Biochemist: A lone arginine stands out in a largely hydrophobic site on our target, a cupin domain-containing protein from Enterobacterales.

The target sequence is: MIKAFSKEIAKALVDPLVGIGIAELAKGKALNSFGTRIAAGKKVGCHAHFHGEEWYIILAGRGRMYLGDVENQKLVNFRNHNVKQGDIFCIPPGTAHQLQAESQLDLIFLCPNSHLETDRILFPDMC

The starting nanobody is: QVQLVETGGGLVQPGGSLKLSCAASGSISRFGSMGWYRQAPGKQRELVATMGLFFGTGSEDSVKGRFTISRDNAKNTVYLQMNSLKPEDTAVYYCNARKTGDSNKEYWGQGTQVTVSS

Folding the sequences together gives this model.
Amino acid sequence: MIKAFSKEIAKALVDPLVGIGIAELAKGKALNSFGTRIAAGKKVGCHAHFHGEEWYIILAGRGRMYLGDVENQKLVNFRNHNVKQGDIFCIPPGTAHQLQAESQLDLIFLCPNSHLETDRILFPDMC
Amino acid sequence: QVQLVETGGGLVQPGGSLKLSCAASGSISRFGSMGWYRQAPGKQRELVATMGLFFGTGSEDSVKGRFTISRDNAKNTVYLQMNSLKPEDTAVYYCNARKTGDSNKEYWGQGTQVTVSS
Repeated sequence: MIKAFSKEIAKALVDPLVGIGIAELAKGKALNSFGTRIAAGKKVGCHAHFHGEEWYIILAGRGRMYLGDVENQKLVNFRNHNVKQGDIFCIPPGTAHQLQAESQLDLIFLCPNSHLETDRILFPDMC
Repeated sequence: QVQLVETGGGLVQPGGSLKLSCAASGSISRFGSMGWYRQAPGKQRELVATMGLFFGTGSEDSVKGRFTISRDNAKNTVYLQMNSLKPEDTAVYYCNARKTGDSNKEYWGQGTQVTVSS
């Protein structure tokens, strides 16, 4: 099934306090795709996954991706990167990540279904 | 059909604390957000705190620093820890859940009364 990001994200419920909308896009057995719109200045909670990869494709806007590697239940090797329209990147298992929007940020992420359920471990904010 | 059940309401003195619980009949990971609303007599229902199940939490300015929302995915439960309670916090508190990408898939609990009075 073909999904249009702009149509699906316009339907997404956005919690006014969190400032993030999610739309389900194309779904497969191994991977599912989601559209995301993050209001300027808002951020995703810091988290990590321990099975499978999570891919990000930035469609519009700009932001900063904060990263830390999980070792012994702690975050180490802190780093961050500017992200902007056209960027694509992969978060491996064991790397905690936190995305902050500088402008309104539109993106697609792809992940196994477990990343939205049982394989999603929270960590303290990096930003 | 998803059911939401609130518990933990009651009568408390000013400055006291209560912890509200909202148990869902199914996995809460299927919702894009869950949150707490409240309605005092004669007033409109107002948002208190929300939790985006994938993306973080938020709370209204009037309760910021006093109320904390959290979750336990294993128990399919969302909590509202209310500290430093004031008489103006007196209201019926409702749990709300919304499915991702579908605004007509909104679920409400029955409400639990919180009364802050000396």

How should I read the outcomes?

Structural biologist: Every structure and effect is a computed prediction, with no experimental confirmation. Each step is compared with the baseline, the best design so far.

Biochemist: The starting nanobody has no reliable placement, so its contacts are unknown. Are leucine 53 to arginine and phenylalanine 55 to tryptophan, both in its CDR2 loop, likely to reinforce the interaction?

Structural biologist: Yes, likely reinforced, and this becomes the baseline. Arg53 rests against target Leu116, and Trp55 against target Asp15, Val18, Ile20 and Ile22. A broad ring plausibly suits that mostly greasy patch, but neither substitution can be credited alone.

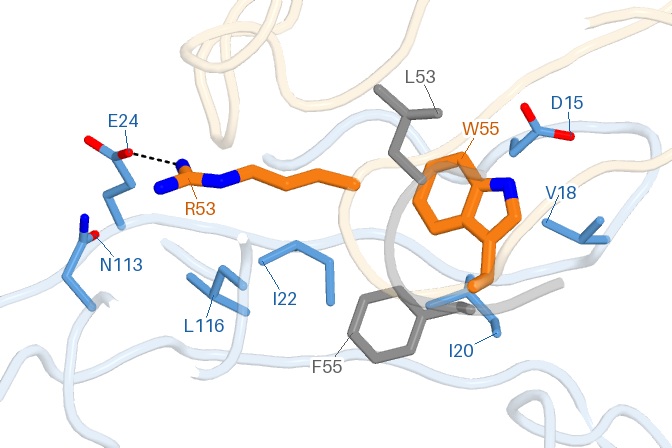
Leucine 53 to arginine and phenylalanine 55 to tryptophan, old side chains gray and new orange, with target residues including Val18, Ile22 and Leu116 blue. In every panel, a dashed line is a polar contact in that particular model; only those that persist from model to model count as bonds in the text.

Biochemist: In CDR3, Gly101 grazes target Ile22 and Glu24, and Ser103 grazes target Lys11. Would binding be better or worse after glycine 101 to leucine with serine 103 to asparagine?

Structural biologist: Neither, it should be similar, so the baseline stays. Leu101 meets target Glu24 and Phe34, Asn103 finds no lasting partner, and binder Phe54 loses target Phe109. Gains and losses may cancel.

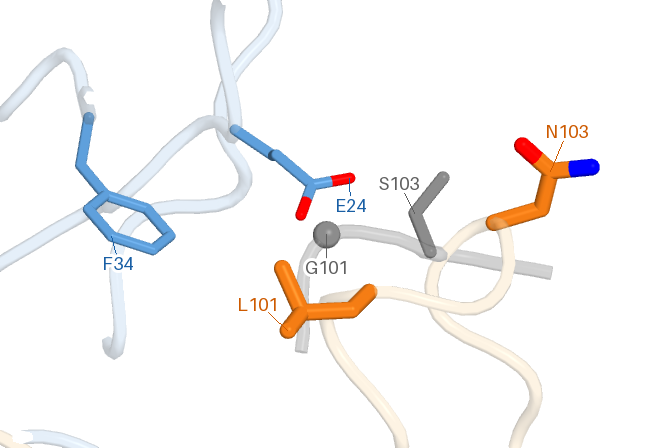
Glycine 101 to leucine and serine 103 to asparagine near target Glu24 and Phe34, with the old binder overlaid on the new pose.

Biochemist: Binder Phe54 nestles among target Ile22, Phe34, Phe109 and Leu116, its backbone hydrogen-bonding to target Arg120. After phenylalanine 54 to arginine, how well does the nanobody bind?

Structural biologist: Probably far less well. It no longer has a credible placement, perhaps because that hydrophobic pocket cannot accommodate a charge.

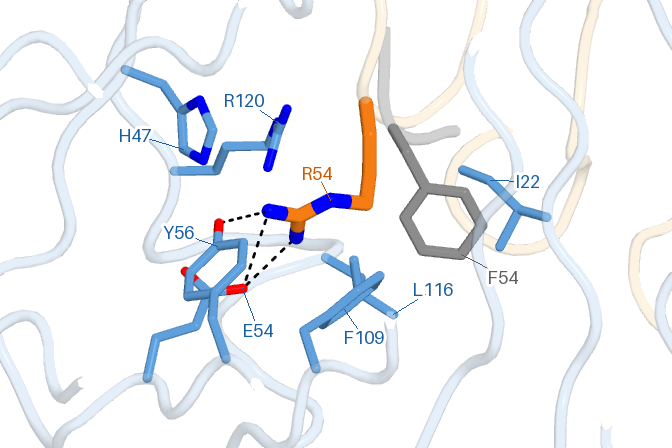
Phenylalanine 54 to arginine, with target residues including Ile22, Phe109, Leu116 and Arg120.

Biochemist: Binder Ser103 only brushes target Lys11. Briefly, what does serine 103 to phenylalanine do to binding?

Structural biologist: It is predicted to impair it. The pose becomes uncertain, leaving no contacts to explain why.

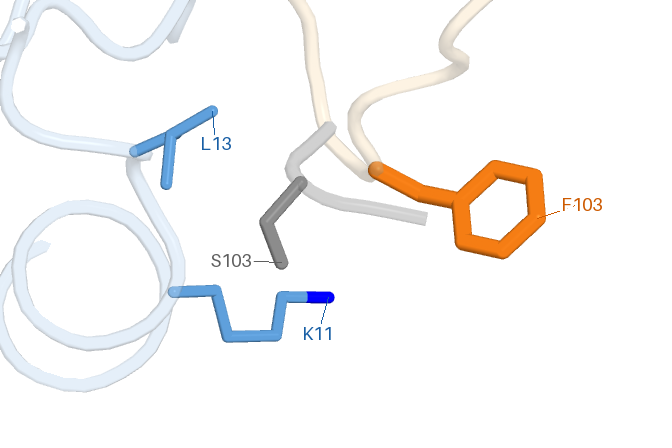
Serine 103 to phenylalanine, overlaid on the earlier pose, near target Lys11 and Leu13.

Biochemist: Glu106 in CDR3 has no consistent target partner. Is glutamate 106 to lysine a gain, a loss or neutral?

Structural biologist: Neutral, as modelled, so glutamate stays. Lysine finds no partner either, which may be why reversing the charge matters little.

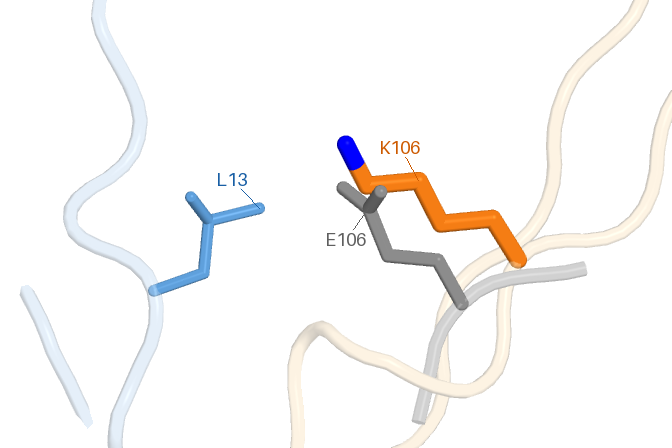
Glutamate 106 to lysine, with target Leu13.

Biochemist: Binder Arg53 leans on target Leu116. Would you expect arginine 53 to valine to help engagement?

Structural biologist: No, I would expect it to hinder engagement. No dependable pose emerges; a short, branched side chain may not reach as arginine does.

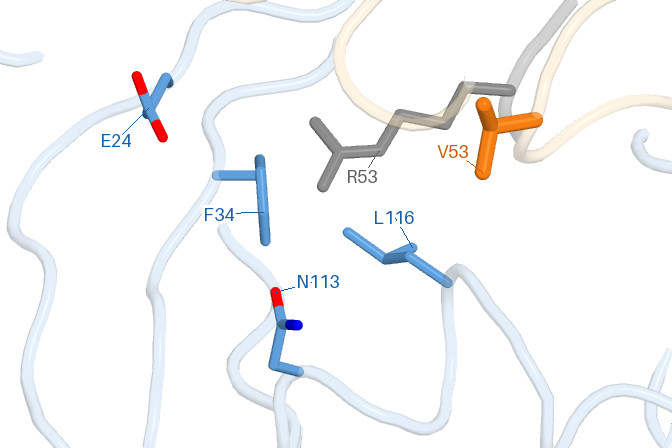
Arginine 53 to valine, with target Glu24, Phe34, Asn113 and Leu116.

Biochemist: Gly32 in CDR1 makes no regular contact. Is glycine 32 to leucine likely to reinforce the interaction?

Structural biologist: Yes, likely so, and it joins the baseline. Leu32 reaches target Ile22, probably extending the hydrophobic interface. Binder Asn104 also gains a hydrogen bond to the backbone of target Lys11.

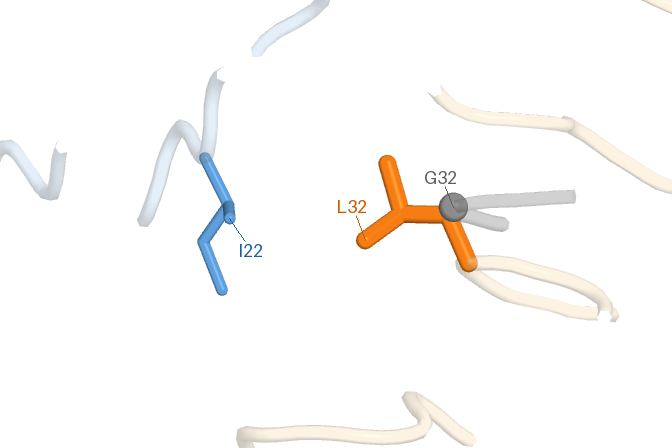
Glycine 32 to leucine, with target Ile22.

Biochemist: Binder Phe54 still occupies the target's Ile22, Phe34, Phe109 and Leu116 pocket. Would binding be better or worse after phenylalanine 54 to tyrosine?

Structural biologist: Worse, the prediction suggests. Tyrosine keeps the same contacts, but binder Arg53 loses its packing against target Leu116 and its backbone bond to target Arg120. Accommodating the hydroxyl may shift the loop.

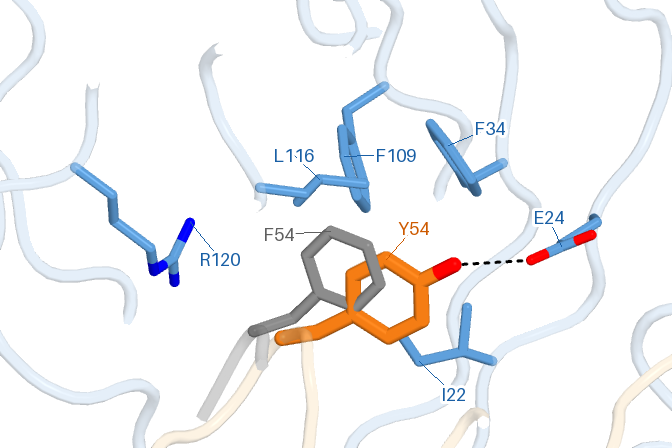
Phenylalanine 54 to tyrosine, with target residues including Phe34, Phe109, Leu116 and Arg120.

Biochemist: In the baseline, Arg53 touches target Leu116 and hydrogen-bonds to its backbone, while its own backbone bonds to target Arg120. How well does the nanobody bind after arginine 53 to tyrosine?

Structural biologist: Probably less well. Tyr53 keeps the Arg120 bond and lies against that residue, but gives up Leu116. Binder Asn104 loses its bond to target Lys11, and binder Arg30 and Arg71 approach target Lys27 and Arg120, respectively, possibly adding repulsion.

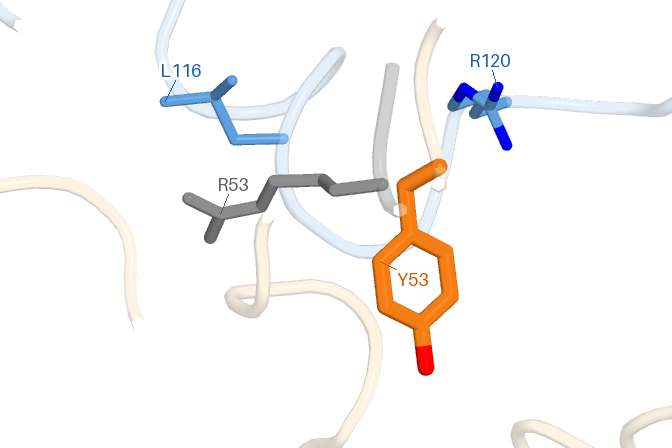
Arginine 53 to tyrosine, with target Leu116 and Arg120.

Biochemist: Binder Leu32 sits against target Ile22, while Ser103 now has no stable partner. Briefly, what about leucine 32 to asparagine with serine 103 to glycine?

Structural biologist: The pair impairs predicted binding. Asn32 only skims target Ile22 and Glu24, Gly103 holds nothing, and binder Arg53 loses its bond to target Arg120. Reduced packing or added flexibility could each contribute.

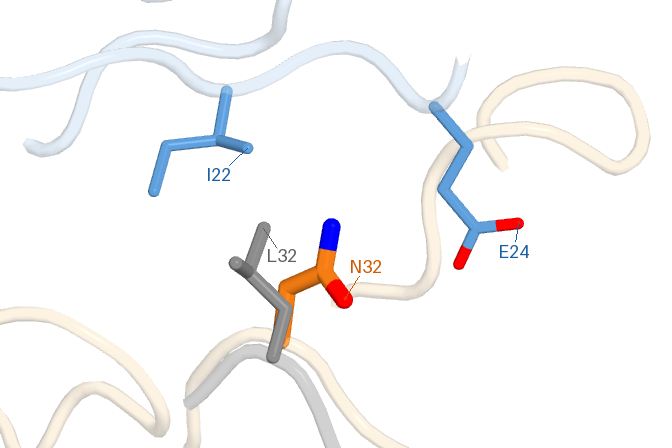
Leucine 32 to asparagine, with target Ile22 and Glu24.

Biochemist: Asn104 in CDR3 bonds to the backbone of target Lys11 and touches target Leu13. How would you label asparagine 104 to leucine: gain, loss or neutral?

Structural biologist: A predicted loss. Leu104 keeps neither contact, perhaps because its side chain cannot form the hydrogen bond.

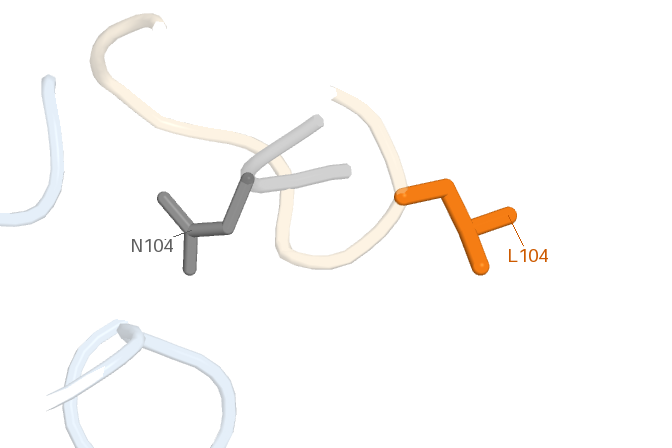
Asparagine 104 to leucine, with the old binder overlaid on the new pose and no target residue close enough to draw.

Biochemist: Thr100 in CDR3 lies against target Glu24. Would you expect threonine 100 to leucine to help?

Structural biologist: Yes, it should help, and it enters the baseline. Leu100 still touches Glu24, yet binder Arg53 loses its Leu116 packing and Arg120 bond, and Asn104 its Lys11 bond. These contacts do not explain the improvement.

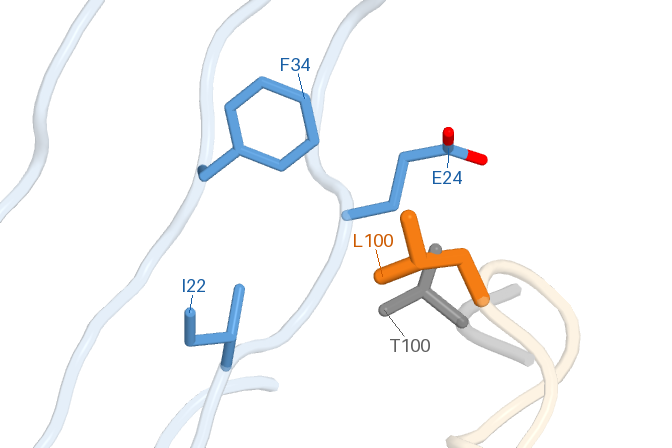
Threonine 100 to leucine, with target Ile22, Glu24 and Phe34.

Biochemist: Arg98 in CDR3 presses against target Leu13 and hydrogen-bonds to its backbone. Is arginine 98 to glycine likely to reinforce the interaction?

Structural biologist: No, it is likely to undermine it severely. The nanobody has no settled position, plausibly because glycine removes the side chain's support and loosens the loop.

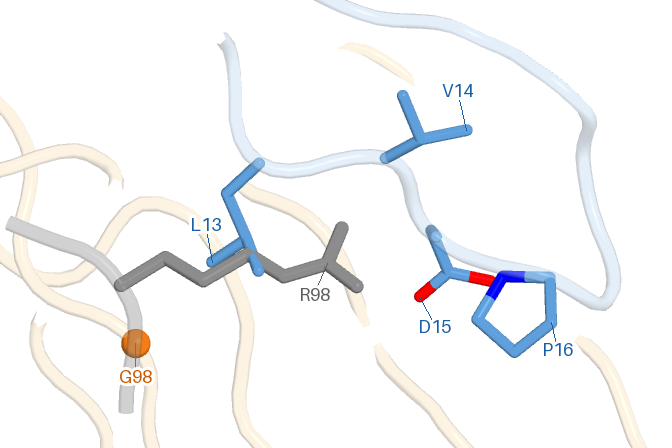
Arginine 98 to glycine, with target Leu13 through Pro16.

Biochemist: Gly58 in CDR2 just reaches target Leu17. Would binding be better or worse after glycine 58 to alanine?

Structural biologist: Better, as computed, and the baseline takes it. Ala58 only grazes target Leu17 and Val18, so contacts explain little; alanine may steady the backbone.

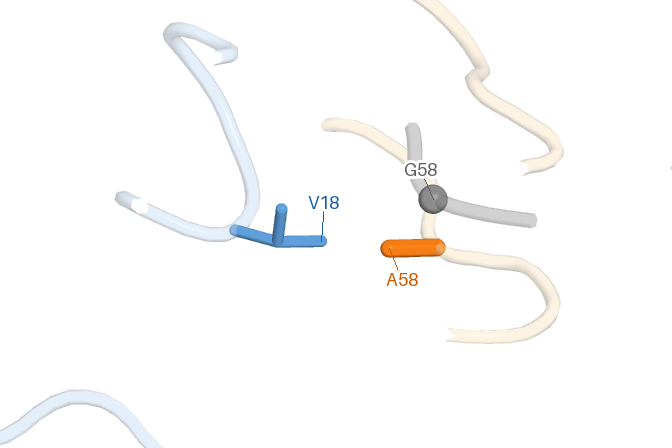
Glycine 58 to alanine, with target Val18.

Biochemist: Binder Phe54 retains its pocket contacts and its backbone bond to target Arg120. After phenylalanine 54 to leucine, how well does the nanobody bind?

Structural biologist: Probably less well. Leu54 keeps that bond and target Ile22, but loses Phe34, Phe109 and Leu116. It seems too small to fill the pocket.

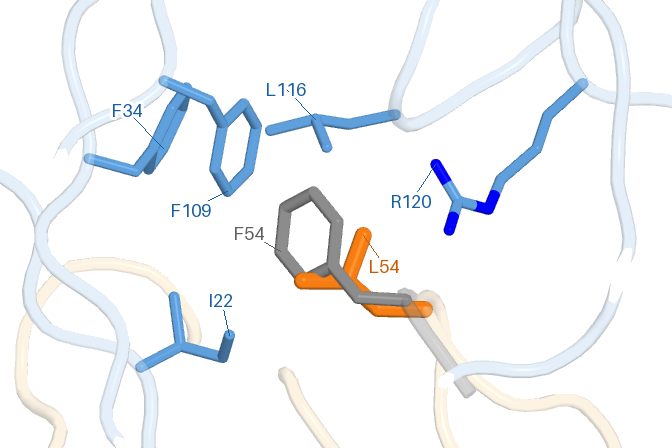
Phenylalanine 54 to leucine, with target Ile22, Phe34, Phe109, Leu116 and Arg120.

Biochemist: Binder Arg98 still holds target Leu13 by packing and a hydrogen bond. Briefly, arginine 98 to lysine and binding?

Structural biologist: Impaired, in the prediction. Lys98 touches Leu13 and forms a salt bridge with target Asp15, but the backbone bond goes. Binder Leu32 and Glu60 also lose target Ile22 and Leu17, respectively, so the new pairing may pull the interface askew.

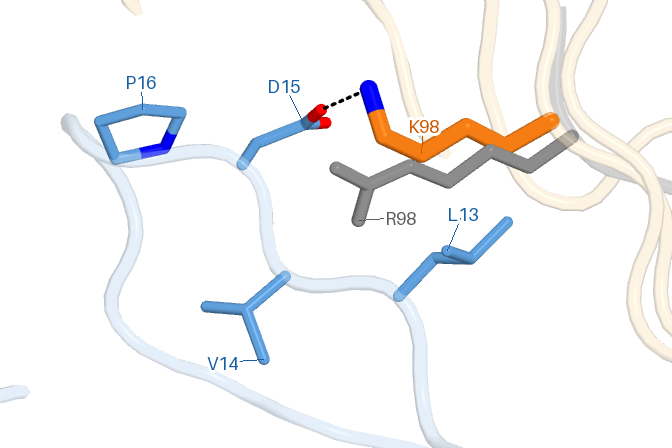
Arginine 98 to lysine, with target Leu13 through Pro16.

Biochemist: Starting from those same Leu13 contacts, is arginine 98 to isoleucine a gain, a loss or neutral?

Structural biologist: Predicted neutral, so arginine stays. Ile98 rests on Leu13 without the hydrogen bond, while binder Ser103 gains one to the backbone of target Ile22. Packing may matter more than charge here, though that new bond could be compensating.

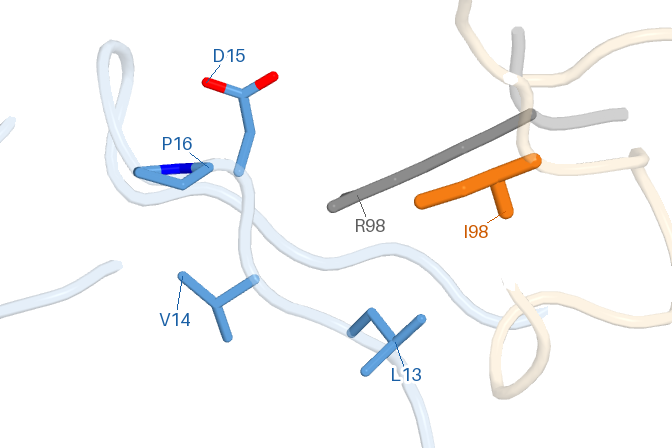
Arginine 98 to isoleucine, with target Leu13 through Pro16.

Biochemist: Which design comes out best?

Structural biologist: The one carrying Leu32, Arg53, Trp55, Ala58 and Leu100. It has a confidently modelled interface and is predicted to bind far better than the start.

Its sequence is: QVQLVETGGGLVQPGGSLKLSCAASGSISRFLSMGWYRQAPGKQRELVATMGRFWGTASEDSVKGRFTISRDNAKNTVYLQMNSLKPEDTAVYYCNARKLGDSNKEYWGQGTQVTVSS

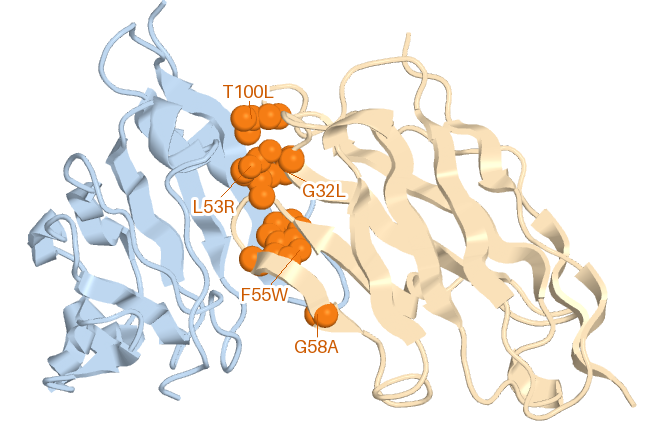
The final complex, target pale blue and binder pale orange, with side chains that differ from the start as orange spheres.

Biochemist: So what does this target want from a binder?

Structural biologist: The predictions favor an aromatic core in CDR2: Phe54 in the target's Ile22, Phe34, Phe109 and Leu116 pocket, and Trp55, never changed alone, over target Asp15, Val18 and Ile20. Around it they favor binder leucines at 32 and 100, which end up against target Ile22 and Phe34, and alanine at 58. Binder Leu47, Thr50 and Glu60 cover target Leu17, though they are untested.

They also favor binder Arg53 bonding to the backbone of target Leu116, asparagine over leucine at 104, and arginine or isoleucine at 98 against target Leu13. They disfavor arginine, tyrosine or leucine at 54, valine or tyrosine at 53, glycine or lysine at 98, and phenylalanine at 103.